# Nanobody changes at the surface of a Streptomyces monooxygenase

The nanobody covers an arginine-rich surface of an antibiotic biosynthesis monooxygenase from Streptomyces. This surface combines a short helix and loop near the N-terminus with a strand and loop from the middle of the chain. All structures and binding outcomes here are predictions, with no measurements behind them.

Target sequence: MTRLTGLRRPDAGITLISRWGTGTPERTRAAADALLEQWSAADAPAILLATHVFTDVDGSGLLIHGQWTSAEEHQAFVRDGRAARVGRIDARVPGIERSGLSRTHPYRGVVLDADGEAGVFAVACHETDGAPGGARAWADARVDALRDGAPTGLLAAHLHLDADDRRVVEISEWADGAEGETPARLAGLPLTRYRFYGSADR

Starting nanobody: EVQLVESGGGLVQPGGSLTLSCAASGFTIRNAILAWYRQAPGKKRELVAYIDYSGSPYYMKSVKGRFTISRDNAKNSVYLQMNSLRAEDTAVYYCAAEDLSSGDKYWGQGTLVTVSS

Here is the predicted structure of the unmutated complex.
Amino acid sequence: MTRLTGLRRPDAGITLISRWGTGTPERTRAAADALLEQWSAADAPAILLATHVFTDVDGSGLLIHGQWTSAEEHQAFVRDGRAARVGRIDARVPGIERSGLSRTHPYRGVVLDADGEAGVFAVACHETDGAPGGARAWADARVDALRDGAPTGLLAAHLHLDADDRRVVEISEWADGAEGETPARLAGLPLTRYRFYGSADR
Amino acid sequence: EVQLVESGGGLVQPGGSLTLSCAASGFTIRNAILAWYRQAPGKKRELVAYIDYSGSPYYMKSVKGRFTISRDNAKNSVYLQMNSLRAEDTAVYYCAAEDLSSGDKYWGQGTLVTVSS
């Protein structure tokens, strides 16, 4: 995957973005393999439309981008089926730290270069103070700023709003031909850098 | 005013081919996710294929290998090449777009494809 293809499915009702901490490259790879095995199985839930897995460049964890048919159907899966599947992953890789889940919808984005190849995918999270509409307003200003001037090497940015409008998750594509071209911070936020690992889709 | 206008539907025999076209006006497709949906009589509208801004396509399992989605940003148009058509492909086909820059979603009026002997 050289661009974020398949991460904005028109038939997705909710997009879940989460990070699993593993601590080492070997455990990260093992966790990613175990996760993809569970979600590629013939009995995987039909309501999971796609899962994309990324490993961070320092080898300490993975980003999971999951597209589901609806929030309601995902909630039913959490009640009825998730624990068994995740339990099989945990049996293979004990001690995975799960630091949070953002329940989001894709919002807006900017495509600066549609034709380039991305070497690095980066994630930034902006937390609001909880004022109504604050995350949406920040995201709108962010789109305007990127249109007015974007960092060298940025190919695209995709903004996601969480369900209660309190967090913006920005996933960006970078033409990183060498390490160090992707900045450590963007718009005052730390960037976590990832490489694509694998996907399971329907 | 934003419009998506489909064309190219019609009657075709099983095993035949059709090309659907969708011309966009009132916005540029350059920053859009473009999709084809279909709705058979008495059934829910279903996604058939989509193509992102980078030109990477995605297909539902039932049409993969038979249908090809493409985009032409210079002509502001999206296409669906349908080959090896089957009776179950009979449906009204709809063009849809999501403009990433605004977050707005648009639909065309649909074009009928009938696959019958």

Numbering is sequential along each chain and follows no antibody scheme. Initially, the binder's CDR2 loop rests on target T5, R9 and P10 and reaches V111 and A114, while CDR3 meets target R8, R108, G109 and R147.

## Trial 1: Y53E and S54T

With Y53E and S54T in CDR2, predicted binding is greatly reduced. Binder Y53 originally lies against target V111, A114 and H158 and hydrogen-bonds to H158 and E173, while binder S54 only grazes the surface. The variant cannot be placed reliably, so neither change can be singled out.

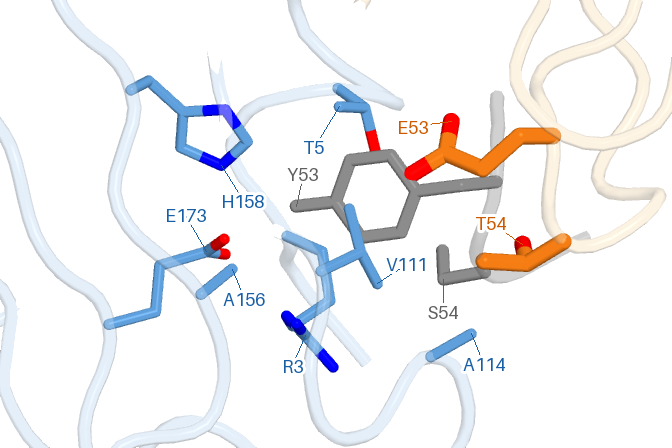
Y53E and S54T near target V111, A114, H158 and E173, with old side chains gray, new ones orange and target residues blue. Throughout, dashed lines are the polar contacts of just the one model drawn; the text counts only contacts that most of the models share.

## Trial 2: S54T and S101A

Pairing S54T with S101A in CDR3 leaves predicted binding essentially unchanged. Binder T54 settles against target T5. Lacking a hydroxyl, binder A101 loses the side-chain hydrogen bond to target R147, but its backbone bonds to both R108 and R147. Gains and losses may cancel, and the starting design stays.

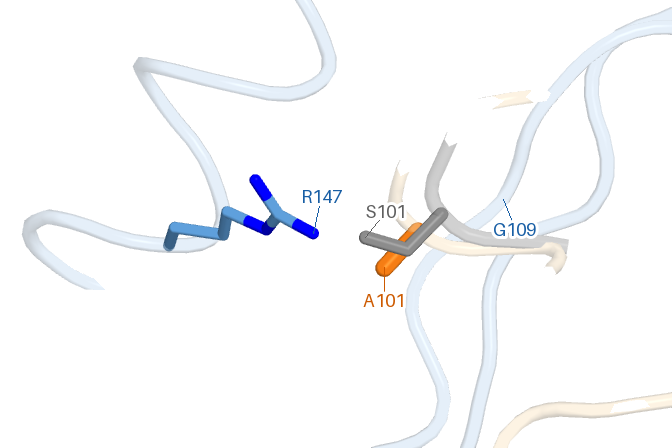
S101A beside target G109 and R147.

## Trial 3: E98Y and S101T

The CDR3 changes E98Y and S101T improve predicted binding. Binder position 98 trades a salt bridge with target R8 for packing against P106 and hydrogen bonds to the backbone of P106 and Y107. Binder T101 keeps the backbone bond to target R108 but not serine's bond to R147. Tyrosine's ring and hydroxyl plausibly suit this strand, although its contribution is not isolated. Both changes are carried forward.

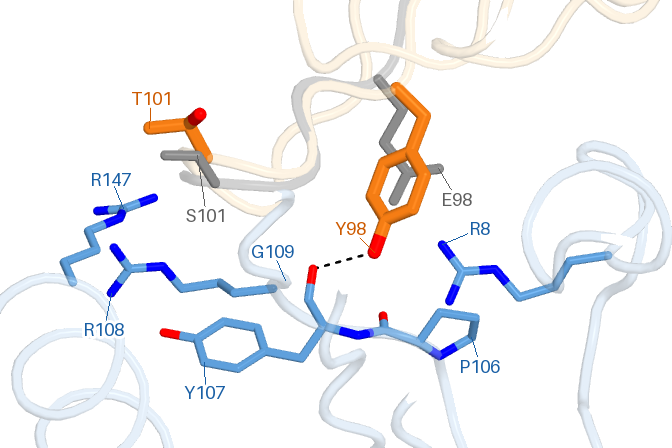
E98Y and S101T with target R8, P106, Y107, R108 and R147.

## Trial 4: D52Y

D52Y in CDR2 is predicted to destabilize the complex. The tyrosine retains contact with target T5, adding packing and a hydrogen bond at L4. However, binder Y50 loses its bond to the backbone of target G6, and binder Y37 leaves target D11. The bulky ring may gain contacts at its neighbours' expense.

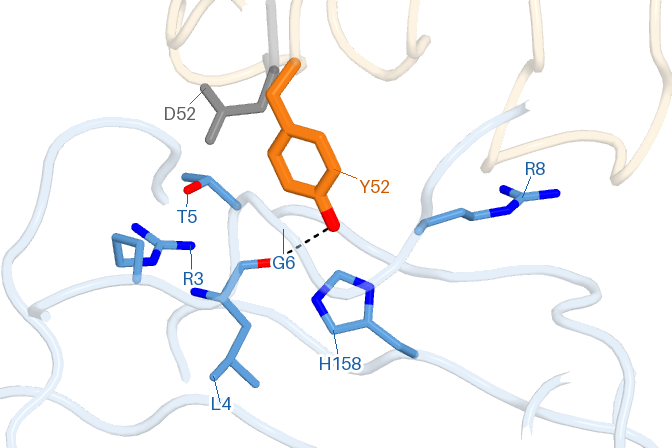
D52Y beside target L4, T5 and G6.

## Trial 5: A35M and S54N

With A35M in CDR1 and S54N in CDR2, predicted affinity falls. Methionine presses against target P10, which alanine only brushes, while binder position 54 remains marginal. Binder Y37 loses its contacts with target P10 and D11, possibly through crowding by the methionine.

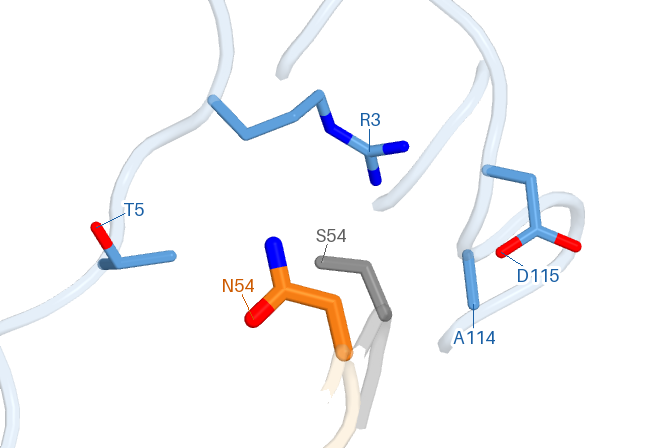
S54N near target R3, T5, A114 and D115.

## Trial 6: Y53R and Y58V

The CDR2 pair Y53R and Y58V ranks far worse than the best design so far. Beforehand, binder Y53 hydrogen-bonds to target R3 and E173, and binder Y58 rests on target G6. Arginine might be repelled by target R3, but the variant has no dependable modelled position to support that explanation.

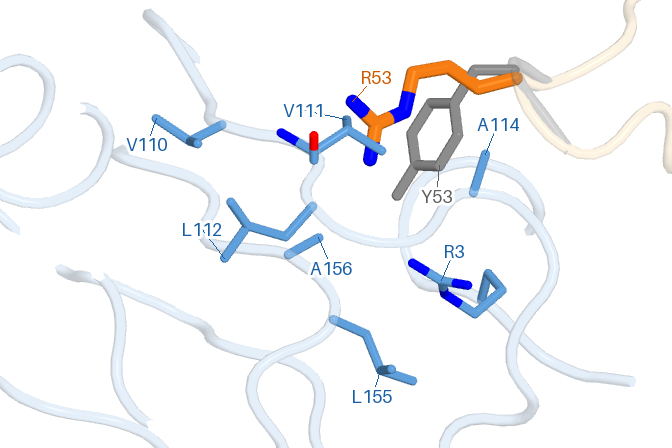
Y53R laid onto the earlier design's pose, near target R3, V111 and A114.

## Trial 7: L100F and T101E

L100F and T101E in CDR3 reduce predicted binding. Binder F100 keeps the main-chain hydrogen bond with target G109 and adds packing on R8 and V111, while binder E101 gains a salt bridge with target R147. Meanwhile, binder Y98 loses target P106, and binder K105 loses its bond to target P10. These losses may outweigh the gains.

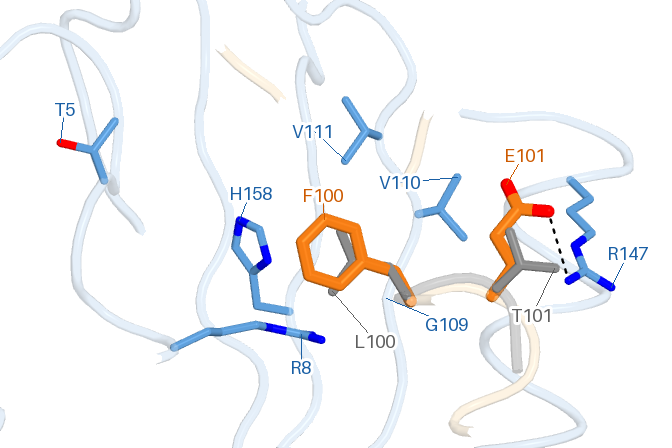
L100F and T101E with target R8, G109, V111 and R147.

## Trial 8: Y58R and K105R

With Y58R in CDR2 and K105R in CDR3, predicted affinity rises. Binder R58 preserves the packing on target G6 and adds a hydrogen bond to its backbone, which binder D52 now also engages. Binder R105 bonds to the backbone of target P10, as lysine does. Arginine is a good donor to backbone carbonyls, and the richer network at target G6 may explain the pair's benefit. Both changes are kept.

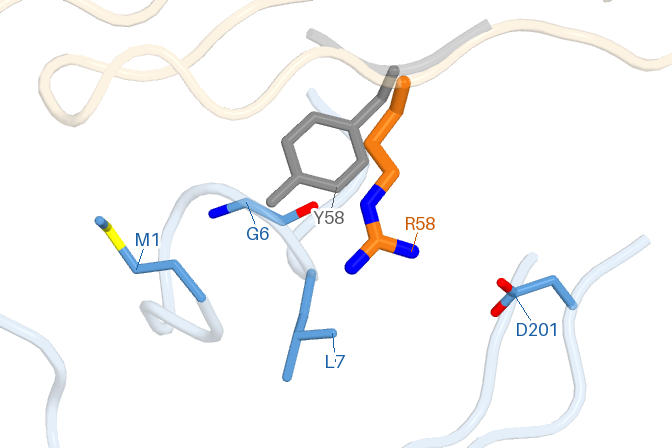
Y58R near target G6, L7 and D201.

## Trial 9: D52H and Y53N

Together, D52H and Y53N are predicted to destabilize the complex severely. Histidine loses aspartate's hydrogen bonds to target T5 and G6. Asparagine finds no lasting partner where tyrosine reaches target R3, V111, H158 and E173. The nanobody shifts, perhaps because adjacent CDR2 attachments weaken at once.

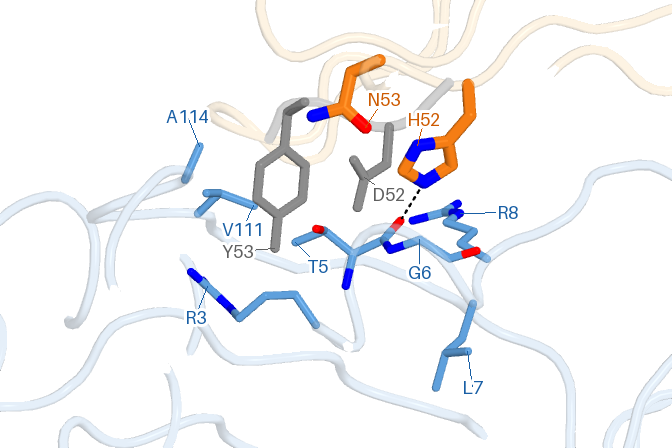
D52H and Y53N near target T5, G6, V111 and A114.

## Trial 10: D52T and T101E

Combining D52T with T101E makes predicted affinity fall sharply. Binder T52 still touches target T5 but lacks aspartate's hydrogen bonds, and binder Y50 loses its bond to target G6. New salt bridges, from binder E101 and R58 to target R147 and D201 respectively, apparently fail to compensate.

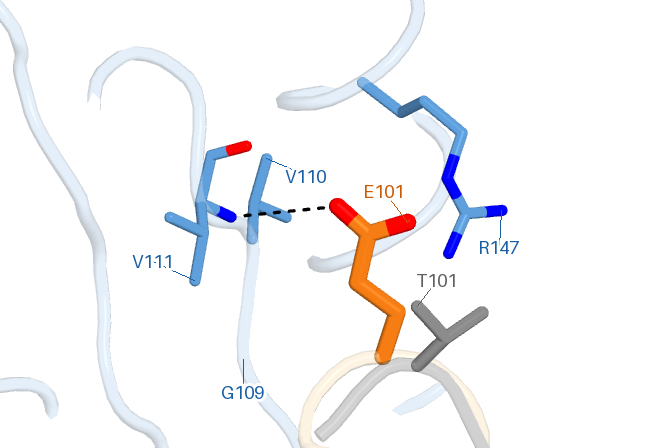
T101E beside target G109, V111 and R147.

## Trial 11: S54T and Y98D

The variant carrying S54T and Y98D ranks worse. The short aspartate gives up tyrosine's contacts with target P106 and Y107 and merely skims P10, while binder position 54 stays peripheral. Losing the strand contacts is a plausible cost, but the threonine may also contribute.

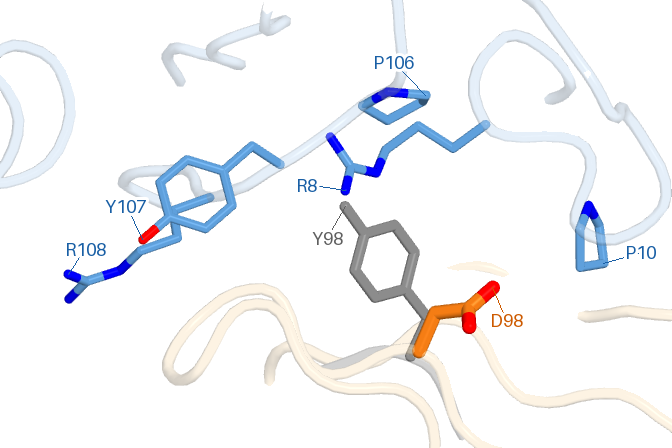
Y98D with target P10, P106 and Y107.

## Trial 12: S54T

S54T alone greatly reduces predicted binding. Threonine packs against target R3, which serine hardly reaches, while binder I33, Y37 and Y50 lose contacts with target T5, D11 and G6 respectively. The added methyl may disturb the fit, but the contacts do not explain why the penalty is so large here and absent in trial 2.

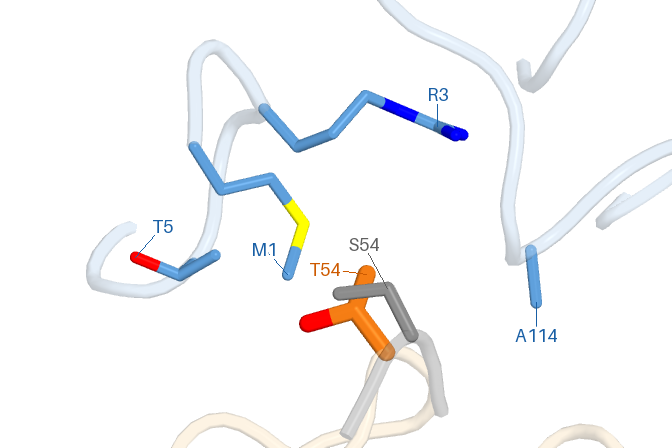
S54T near target M1, R3, T5 and A114.

## Trial 13: Y53D

Y53D is predicted to stabilize the complex. Aspartate gives up tyrosine's hydrogen bonds to target R3, H158 and E173, bonds to T5 instead and stays against A114. Binder L100 gains packing on target V111. A compact acid may suit this basic surface, although no salt bridge from it appears. The change joins the best design so far.

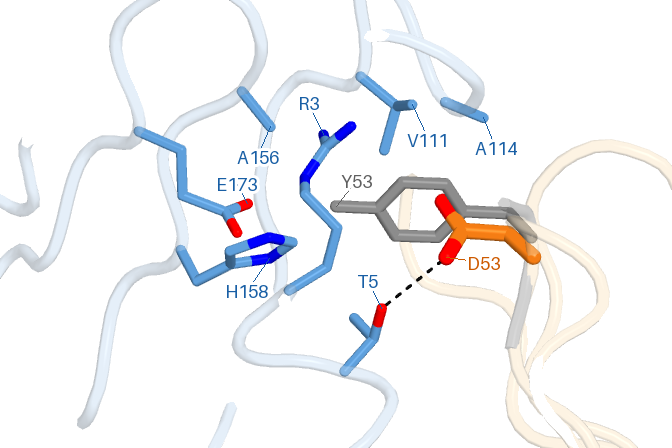
Y53D among target R3, T5, A114, H158 and E173.

## Trial 14: D53E and R58H

With D53E and R58H, predicted affinity falls steeply. The longer acid leaves target T5 and A114 for a salt bridge with R8, and histidine rests on target T5 without arginine's bond to G6. The nanobody moves, and binder D52 loses its bond to target T5. Either change could drive the displacement.

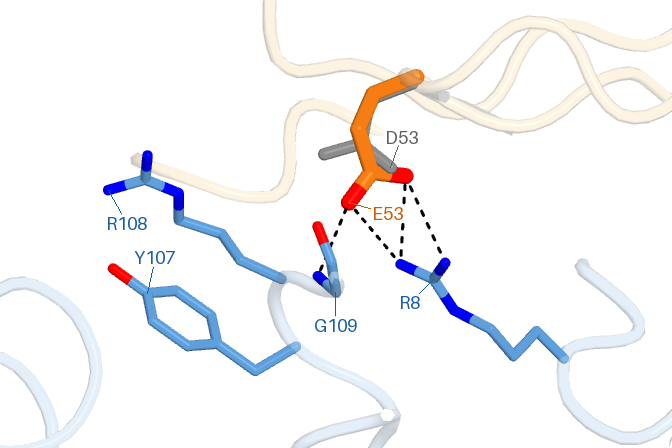
D53E near target R8, Y107 and R108, with the old binder laid onto the new pose.

## Trial 15: Y50E and R105V

Y50E in CDR2 with R105V in CDR3 ranks far worse. Binder Y50 spans target R8, R9 and P10 and bonds to the G6 backbone, whereas binder R105 by now only brushes target P10. Removing the ring seems the likelier cause, but the changes are not separated and the variant's placement is uncertain.

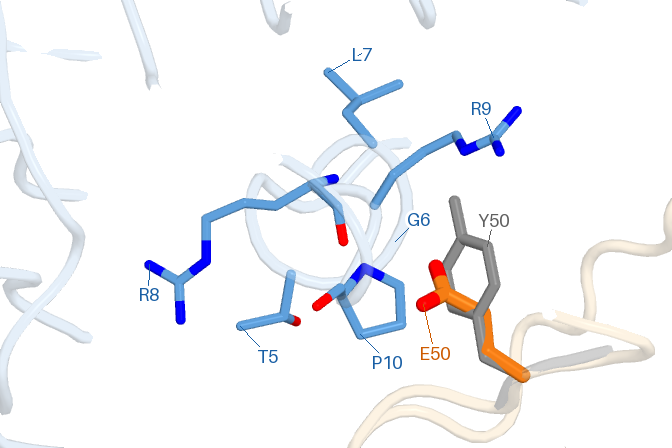
Y50E laid onto the earlier design's pose, beside target G6, R8, R9 and P10.

## The design with Y53D, Y58R, E98Y, S101T and K105R

The best design overall comes from trial 13. It ranks far better than the start, and its interface is modelled with confidence.

Final nanobody: EVQLVESGGGLVQPGGSLTLSCAASGFTIRNAILAWYRQAPGKKRELVAYIDDSGSPRYMKSVKGRFTISRDNAKNSVYLQMNSLRAEDTAVYYCAAYDLTSGDRYWGQGTLVTVSS

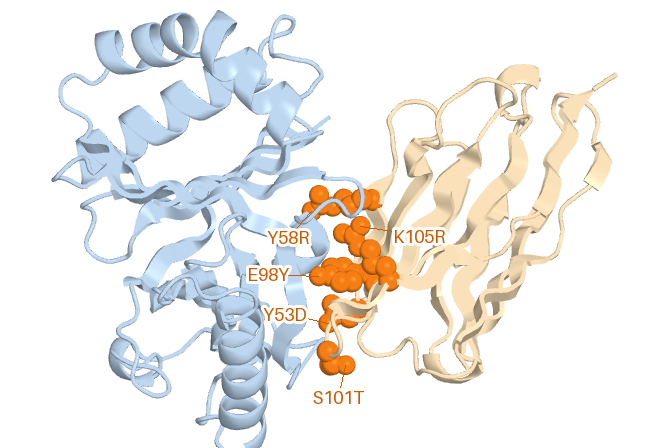
The final complex, with the target pale blue, the binder pale orange and side chains that differ from the start as orange spheres.

## What the predictions favor

The predictions favor hydrogen bonds to the target backbone, supported by packing. At target T5 through D11, the preferred CDR2 has tyrosine at 50, aspartate at 52 and arginine at 58, all bonding to target G6. Binder framework residues Y37, L47 and M60 cover target R9 through D11. At binder position 53, aspartate outranks tyrosine, while glutamate, asparagine and arginine fare badly, though each appears only alongside another change.

Along the target strand, the favored CDR3 has tyrosine at 98 reaching target P106 and Y107, with binder L100 and T101 bonding through their backbones to target G109 and R108. The separate value of binder T101 and R105 remains unresolved.

The predictions argue for keeping binder S54 and against replacing D52 or putting an acid in place of Y50 or Y98. They also discourage adding bulk or salt bridges at the cost of existing hydrogen bonds to the target backbone: despite this surface's many arginines, variants with new charge pairs repeatedly rank worse.